# Substitutions in a minibinder against a maleylpyruvate isomerase domain protein

The target was the mycothiol-dependent maleylpyruvate isomerase metal-binding domain-containing protein of an Anaerolineaceae bacterium.

Target sequence: MATQREICAANSASCEELTHFVNSLNEKQLGTAMPAGWTVSGVLCHLVYWDFRAITLLKQWQSTGITPTPNDFDLVNEAMRPLLLAIEPQKAVTLVIDYAQQIDSLIESLPESFFNSVQETGKTVILNRGIHRHTHMSEIKAILGFKATEIAPDSHLEP

Starting minibinder: MSRAERRRYYLDKLSRLYRRFYKRFGEDRPAAKFLRELLVRFVRRFLGDDDLADDFNEVNSGR

Modelled complex:
Amino acid sequence: MATQREICAANSASCEELTHFVNSLNEKQLGTAMPAGWTVSGVLCHLVYWDFRAITLLKQWQSTGITPTPNDFDLVNEAMRPLLLAIEPQKAVTLVIDYAQQIDSLIESLPESFFNSVQETGKTVILNRGIHRHTHMSEIKAILGFKATEIAPDSHLEP
Amino acid sequence: MSRAERRRYYLDKLSRLYRRFYKRFGEDRPAAKFLRELLVRFVRRFLGDDDLADDFNEVNSGR
């Protein structure tokens, strides 16, 4: 089980990667079509929504206790897509950096006992933000034709 | 699409989301309330549309 310090370090590293990546995107790239009716900037706003949800949920749990909070990711993502696409592309860049920094700082500030309690519920994705960030950065890079990240051939190409 | 047409479109989309979620998870009232309040705050903060947020909340609260 990863420690709070280890999770926060991974989050910080992925936030730096995300920040550098999104700041490199021009207006044409931000407007580029993605699968299922998204654009690049829409996918950034999708990250914003889920960071905003995570912030809201963690703050609520600190106040009222950890409760089951079931979700339907596909339903929410499908319904929110037109609203997320309505956010101005350059604003999406600012927001995704801002909210990534906000959720990382919040997680870093959590009392260790509370962090451990959240981790024990099995909700590791709310604490480990890098998984979602890397998934969508990879999708965007593939669409935009960025050079494949240097990956140890055997360590990443396995299954 | 005019501003008013866009607001009606988004109100419809958000209300359908909430009602489908409520039908699936409505026995977990805190989860449904959380989603509604989260969507209200999202609309205000990221779309800057207080009228849409207020309309969505009113239509879908107090049941």

All structures and effects on binding are a prediction model's estimates, presumably reasonable but not measured.

## The helical contact surface

Trial 1 put isoleucine in place of binder Leu38 and glutamate in place of Phe42. Built from the starting design, the first incumbent, this variant was predicted to be much the weaker binder. Both original side chains, on the binder's second helix, had rested against target Tyr49 and Phe52, with Leu38 also reaching Arg53 and Thr56, and Phe42 reaching Met80 and Leu84. The variant could not be reliably placed, plausibly because burying a carboxylate in this greasy patch is costly.

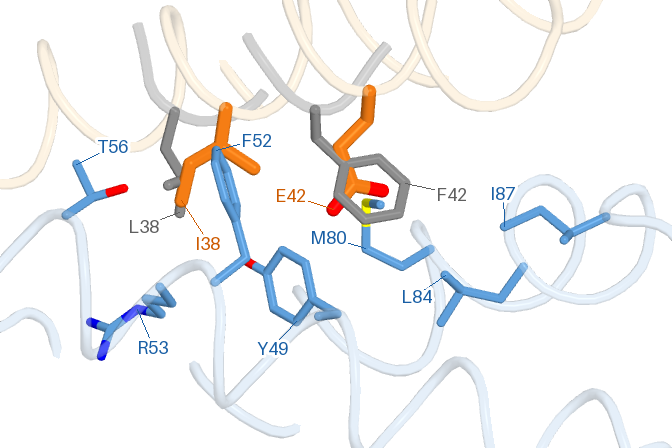
Glutamate in place of binder Phe42 and isoleucine in place of Leu38 near target Tyr49, Phe52 and Met80, with old side chains gray, new ones orange and target residues blue. Dashes in these pictures mark polar contacts in a single prediction; the text follows the consensus of the predictions, so the two can differ.

In trial 2, with lysine in place of binder Tyr10 and methionine in place of Leu35, predicted engagement of the target waned. Tyr10, on the first helix, had covered target Pro82 and Leu83, whereas lysine kept only Leu83, perhaps for want of a flat ring. Met35 reached target Pro70, where leucine had only grazed Tyr49, and binder Phe21 and Phe25 lost target Asn71.

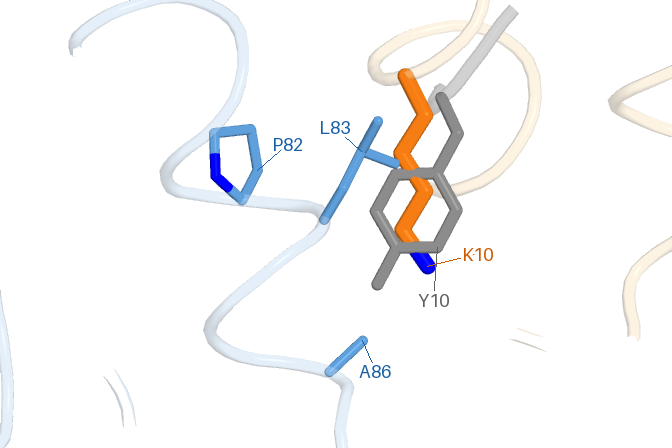
Lysine in place of binder Tyr10, with target Pro82, Leu83 and Ala86.

Under trial 3, alanine in place of binder Leu17 and proline in place of Arg45, the modelled interface became much weaker. Leu17 had nestled against target Leu75, Val76 and Ala79, and Arg45 had lain along target Phe52. No dependable binding position emerged. Alanine could have left a cavity, and proline could have disrupted the second helix.

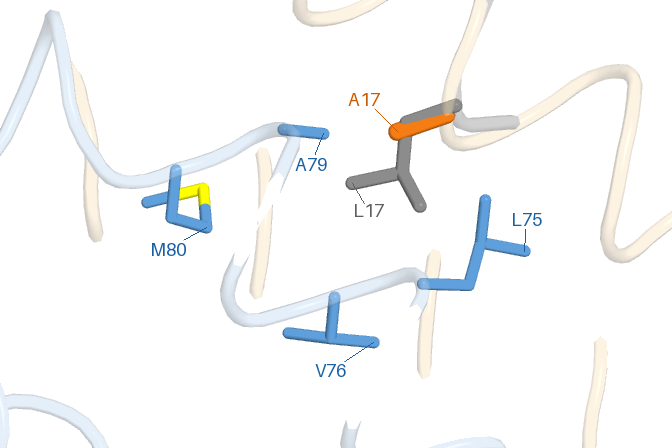
Alanine in place of binder Leu17, overlaid on the earlier design's pose, with target Leu75, Val76, Ala79 and Met80.

With valine in place of binder Leu17 and tyrosine in place of Arg41, the trial 4 design appeared in the prediction to underperform the incumbent badly. Tyr41 still met target Phe52, but Val17 retained only Ala79, suggesting that it was too short to reach Leu75 and Val76. Binder Tyr9 also left target Pro82, and a new backbone hydrogen bond from binder Phe46 to target Lys91 did not compensate.

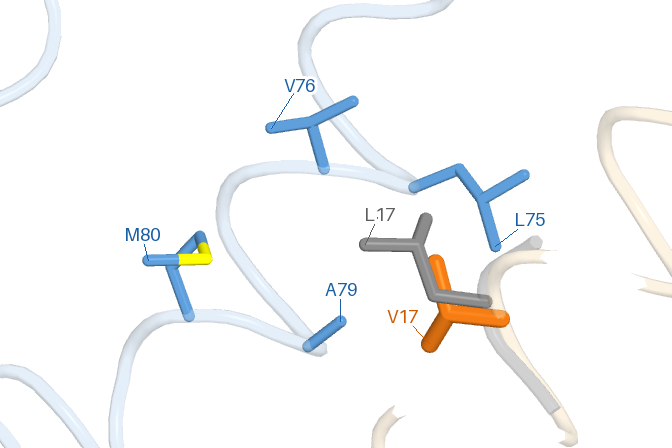
Valine in place of binder Leu17, with target Leu75, Val76, Ala79 and Met80.

Relative to the incumbent, methionine in place of binder Phe25 and leucine in place of Phe42 were predicted to bind far worse in trial 5. Met25, in the loop between the helices, kept target Pro70 but lost Asn71. Leu42 held target Tyr49 and Met80 but exchanged Phe52 and Leu84 for Leu83. The first helix also shed contacts with target Val76, Pro82 and Leu83, so the smaller residue at 42 may have changed how the whole binder sat.

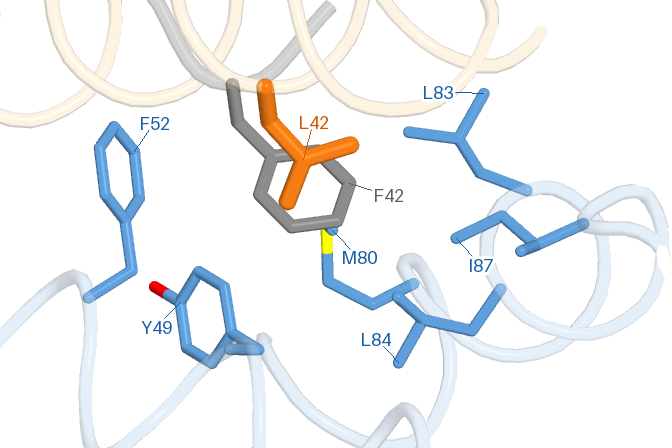
Leucine in place of binder Phe42, with target Tyr49, Phe52, Met80, Leu83 and Leu84.

Trial 6 gave the incumbent asparagine in place of Arg24 and glutamine in place of Leu38, making it a much weaker binder by prediction. Arg24 had formed a salt bridge with target Asp72, which neutral asparagine cannot reproduce. Glutamine brought a polar amide to the site that Leu38 had occupied beside target Tyr49 and Phe52. Either could explain why the complex was left uncertain.

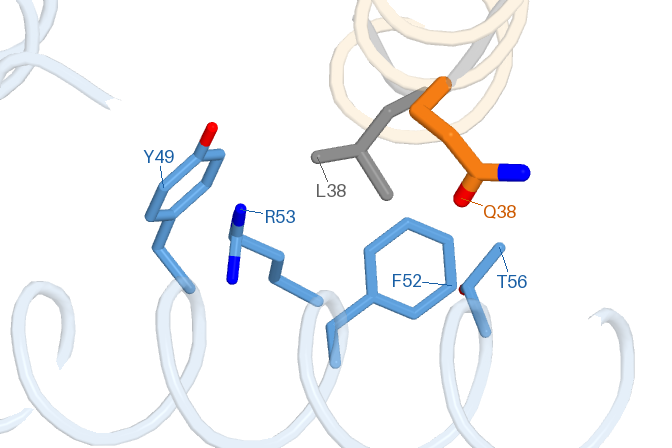
Glutamine in place of binder Leu38, overlaid on the earlier design's pose, with target Tyr49, Phe52, Arg53 and Thr56.

In trial 7, with aspartate in place of binder Arg20 and glutamine in place of Leu39, computed engagement fell sharply. Asp20 still touched target Leu75, but Gln39 only brushed Tyr49 and the Met80 against which leucine had sat. Poorer nonpolar packing may have contributed, as may a new negative charge facing the region around target Asp72.

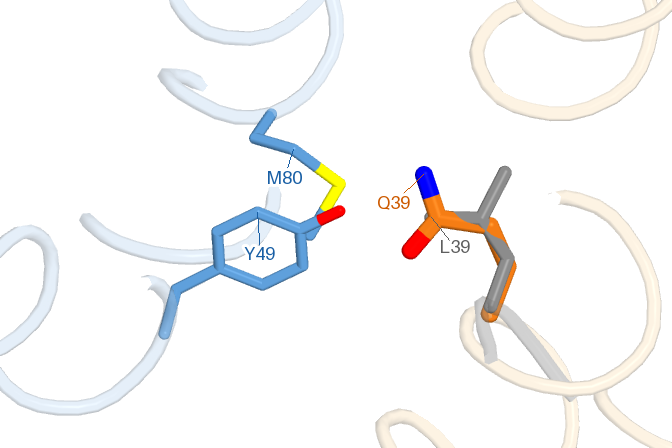
Glutamine in place of binder Leu39, with target Tyr49 and Met80.

## The flanks of the helices

Under trial 8, methionine in place of binder Phe34 and tyrosine in place of Leu47, the predicted interface weakened greatly. Phe34 had spanned target Arg53, Thr56, Leu57 and Thr69, while Leu47 had met target Leu83 and Ile87. The variant found no convincing position. Flexible methionine may have been a poor replacement for a broad ring, or tyrosine too bulky for its aliphatic neighbours.

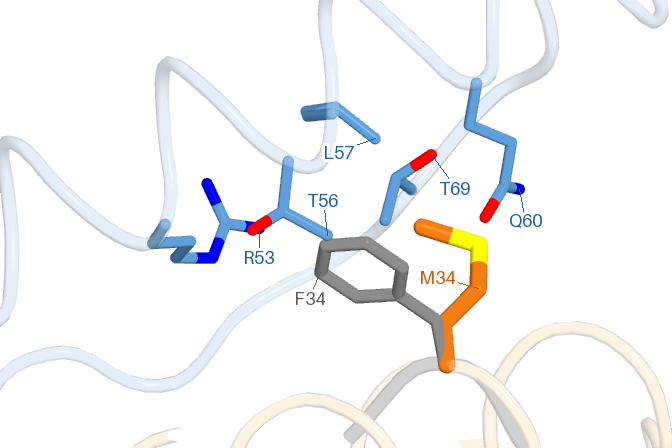
Methionine in place of binder Phe34, overlaid on the earlier design's pose, with target Arg53, Thr56, Leu57 and Thr69.

With methionine in place of binder Leu14 and phenylalanine in place of Arg24, the trial 9 design was predicted to fall far short of the incumbent. Leu14 had leaned on target Leu83, and methionine at least preserved its nonpolar character. Phenylalanine, however, could not pair with target Asp72. The modelled complex was unreliable, as it had been when Arg24 was replaced before.

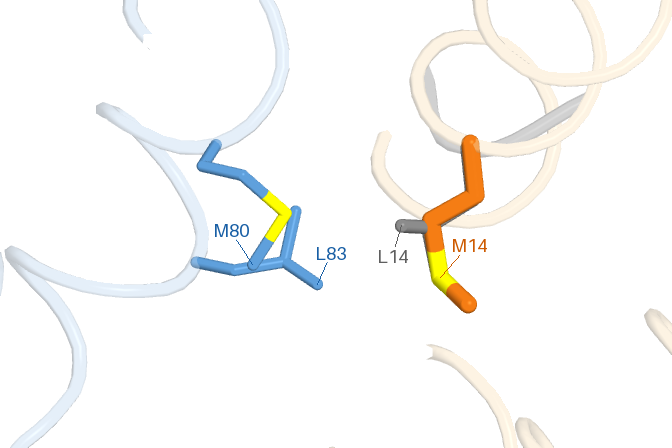
Methionine in place of binder Leu14, with target Met80 and Leu83.

Relative to the incumbent, phenylalanine in place of both binder Leu14 and Leu47 was expected to bind far worse in trial 10. The leucines had approached target Leu83 from separate helices. No trustworthy arrangement was obtained with the larger rings, which hinted that added hydrophobic bulk crowded this spot.

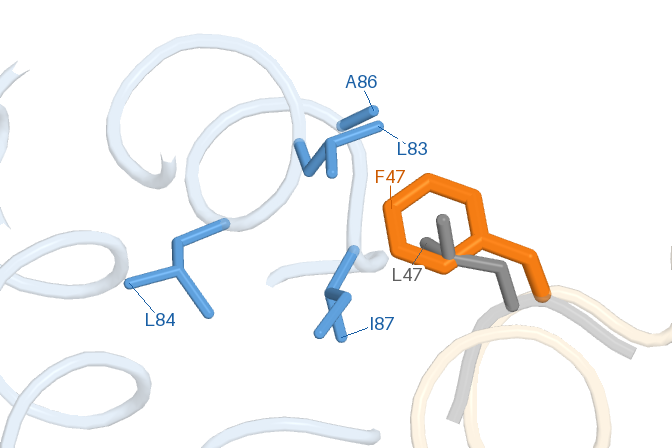
Phenylalanine in place of binder Leu47, with target Leu83, Leu84, Ala86 and Ile87.

Trial 11 built valine in place of Ala32 and arginine in place of Glu37 into the incumbent, and the predicted binding was much weaker. Neither original residue had consistently touched the target, yet the variant could not be positioned with confidence. The contacts did not explain this, although a disturbance of the binder's own fold was possible.

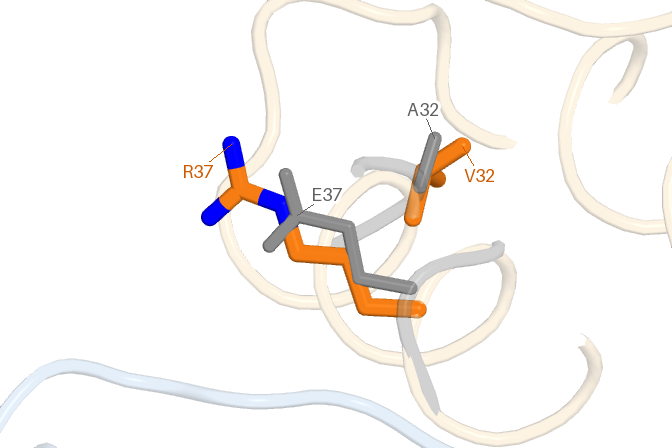
Arginine in place of binder Glu37 and valine in place of Ala32, overlaid on the earlier design's pose, with no target residue close enough to draw.

In trial 12, with alanine in place of binder Leu14 and glutamate in place of Leu39, modelled engagement dropped steeply. Ala14 gave up target Leu83 and only skimmed Ala79. Glu39 traded packing against target Met80 for a hydrogen bond to Tyr49, and binder Tyr10 lost target Pro82. The new bond apparently could not repay the loss of nonpolar contact.

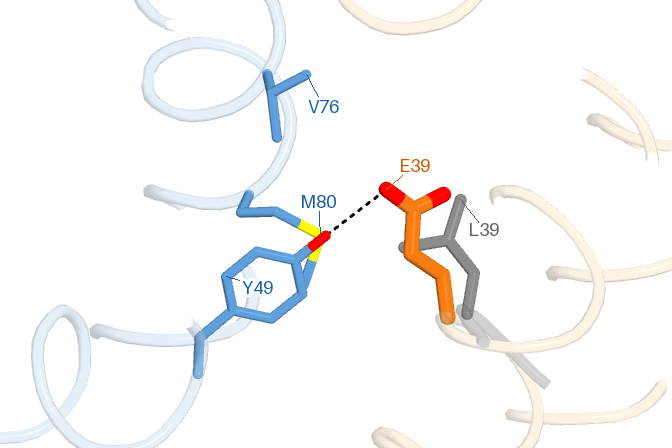
Glutamate in place of binder Leu39, with target Tyr49, Val76 and Met80.

## The connecting loop and the adjoining helices

Under trial 13, serine in place of binder Lys13 and tyrosine in place of Phe25, the predicted interface became stronger. Lys13 had made only glancing contact with target Ala79 and Pro82, whereas serine hydrogen-bonded to the Ala79 backbone. Tyr25 kept a ring against target Pro70 and exchanged the Asn71 contact for a hydrogen bond to Asp72. Either new bond may have helped, since both left the main nonpolar packing intact. This variant became the incumbent.

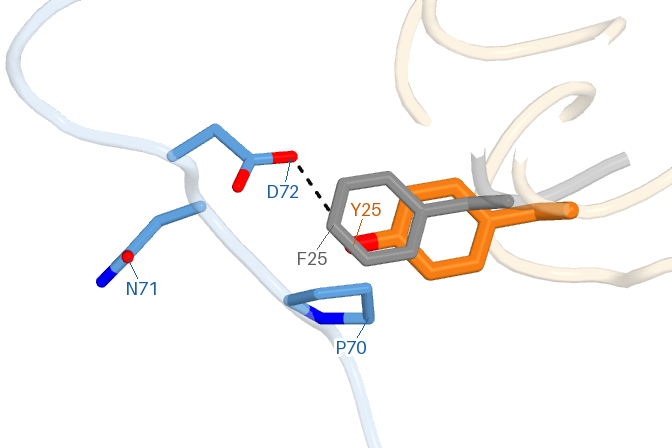
Tyrosine in place of binder Phe25, with target Pro70, Asn71 and Asp72.

With lysine in place of binder Arg20 and tyrosine in place of Phe46, the trial 14 design appeared in the model to trail the new incumbent by a wide margin. Arg20 had touched target Leu75, and Phe46 had sat among target Val48, Phe52, Leu95 and Tyr99. The variant had no well-defined placement. Lysine preserved the charge, so a hydroxyl forced into the nonpolar pocket was the likelier cause, though it was not tested alone.

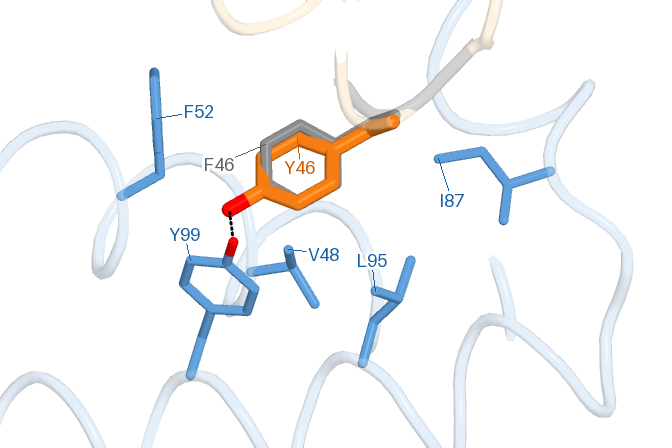
Tyrosine in place of binder Phe46, with target Val48, Phe52, Leu95 and Tyr99.

Relative to the incumbent, lysine in place of binder Leu17 and methionine in place of Leu47 were predicted to bind far worse in trial 15. Met47 maintained contact with target Leu83. Lys17 kept target Ala79 and formed a salt bridge with Glu78, but abandoned Leu75 and Val76, and the hydrogen bond from binder Ser13 disappeared. As with the shorter replacements, leaving leucine's nonpolar site unfilled seemed costly.

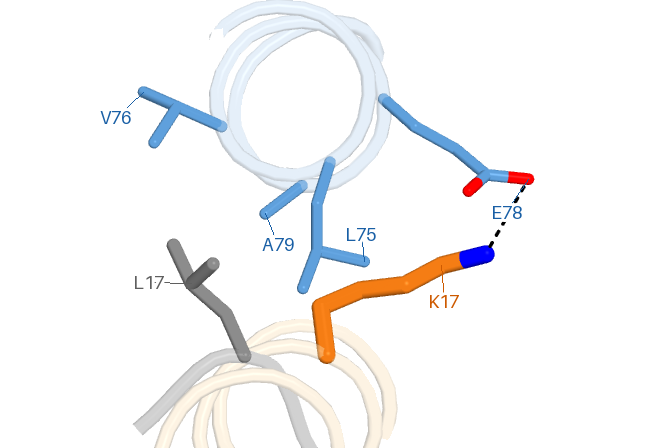
Lysine in place of binder Leu17, with target Leu75, Val76, Glu78 and Ala79.

Trial 16 modified the incumbent with leucine in place of Phe34 and tyrosine in place of Phe42, giving a much weaker predicted binder that could not be reliably placed. Leucine offered less surface for the patch around target Thr56 and Leu57, where Phe34 now also touched Gln60. Tyrosine added a hydroxyl where Phe42 had met target Met80 and Leu84, and it may have lacked room or a bonding partner.

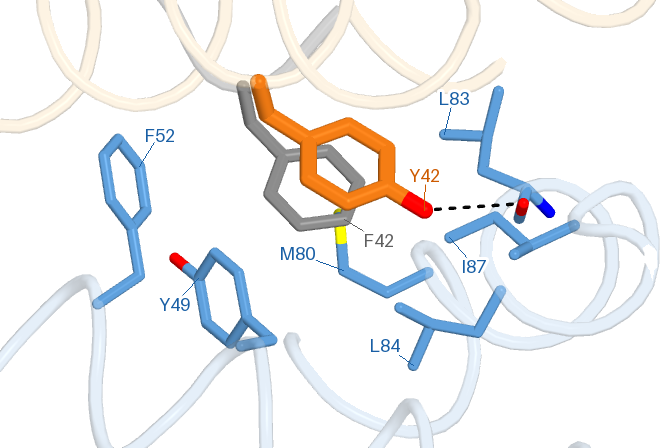
Tyrosine in place of binder Phe42, with target Tyr49, Phe52, Met80 and Leu84.

In trial 17, with aspartate in place of binder Glu27 and asparagine in place of Asp28, predicted engagement intensified. Neither loop residue had a lasting target contact in the incumbent, and Asp27 acquired none. Asn28, however, hydrogen-bonded to the backbone of target Pro68. An amide can donate to a carbonyl where a carboxylate cannot, which plausibly explained the gain. Both substitutions were carried forward.

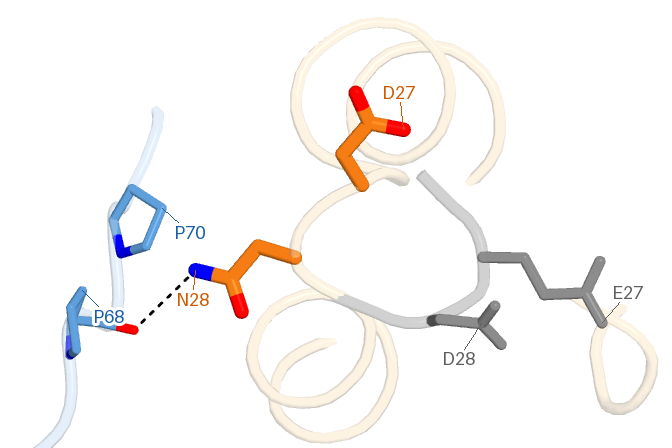
Asparagine in place of binder Asp28 and aspartate in place of Glu27, with the old binder overlaid on the new pose, beside target Pro68 and Pro70.

Under trial 18, threonine in place of binder Leu38 and methionine in place of Phe42, the computed interface became much weaker. Thr38 kept target Tyr49 and Phe52 but no longer reached Arg53 or Thr56. Met42 touched target Met80 and Leu83 but lost Tyr49, Phe52 and Leu84. Together they appeared to underfill the centre of the interface.

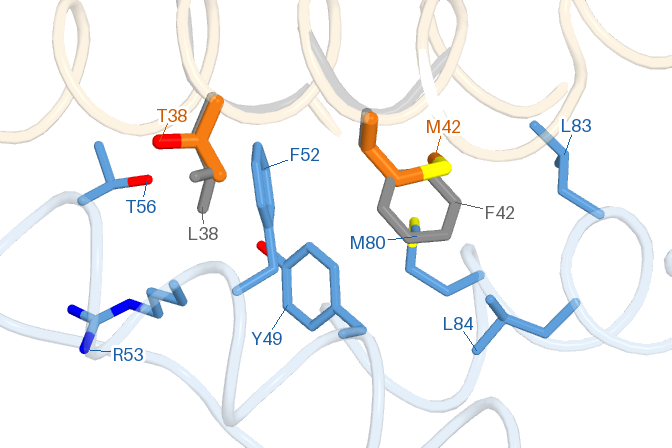
Methionine in place of binder Phe42 and threonine in place of Leu38, with target Tyr49, Phe52, Arg53, Thr56, Met80 and Leu84.

With asparagine in place of binder Ser15 and threonine in place of Arg20, the trial 19 design was predicted to outbind the incumbent. Position 15 stayed clear of the target, and Thr20 touched target Leu75 as arginine had. Nearby, binder Phe21 gained contact with target Asp72, Tyr25 regained a hydrogen bond to Asp72 that had lapsed, and binder Ala31 met target Thr69. The substituted residues' own contacts did not explain the gain, though this region may have settled more snugly. Both substitutions were kept.

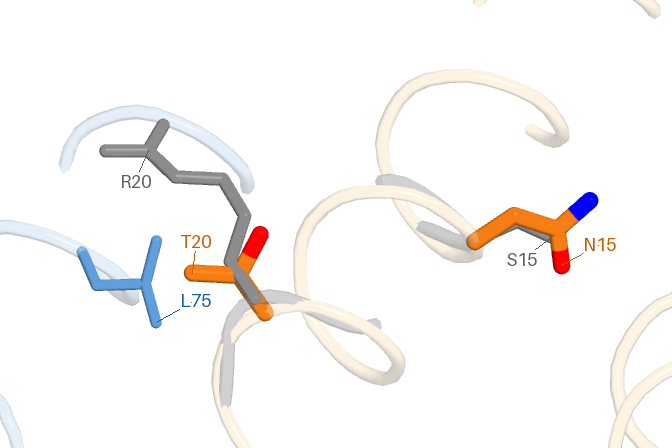
Threonine in place of binder Arg20 and asparagine in place of Ser15, with target Leu75.

## The interface as a whole

The trial 19 design was the best overall, with a confidently modelled interface and far better predicted binding than the starting design. It carried Ser13, Asn15, Thr20, Tyr25, Asp27 and Asn28.

Final minibinder: MSRAERRRYYLDSLNRLYRTFYKRYGDNRPAAKFLRELLVRFVRRFLGDDDLADDFNEVNSGR

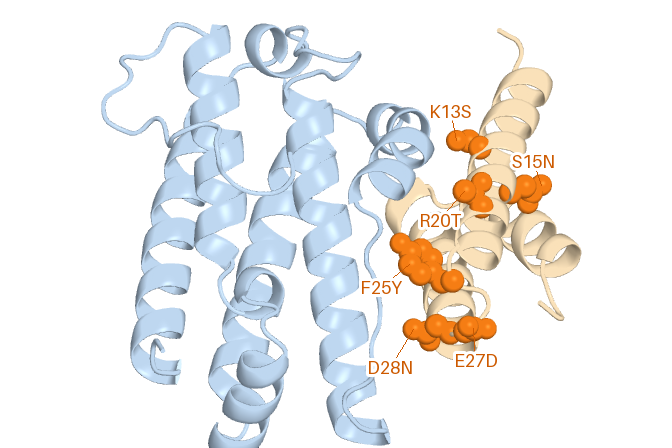
The whole final complex, with the target pale blue, the binder pale orange and side chains that differ from the start as orange spheres.

Because substitutions came in pairs, the preferences at individual positions remained inferences. The predictions favored a closely fitted nonpolar core. On the binder's second helix, this meant phenylalanine at 34 against target Thr56 and Leu57, at 42 between Tyr49, Phe52, Met80 and Leu84, and at 46 in the pocket of Val48, Phe52, Leu95 and Tyr99. Leucine suited binder positions 38, 39 and 47, facing target Tyr49, Met80 and Leu83 respectively. On the first helix, the predictions favored Tyr10 and Leu14 over target Leu83, and Leu17 against target Leu75, Val76 and Ala79.

Around that core, they favored hydrogen-bond donors: binder Ser13 and Asn28 for the backbone at target Ala79 and Pro68, and binder Tyr25 alongside a positively charged Arg24 for target Asp72. Compact, neutral threonine was accommodated at binder position 20.

The predictions argued against shrinking, enlarging or adding polarity to the core side chains, even for a new hydrogen bond or salt bridge. They also cautioned against removing the charge at binder position 24, placing proline in the second helix, or assuming that residues away from the target can be changed freely.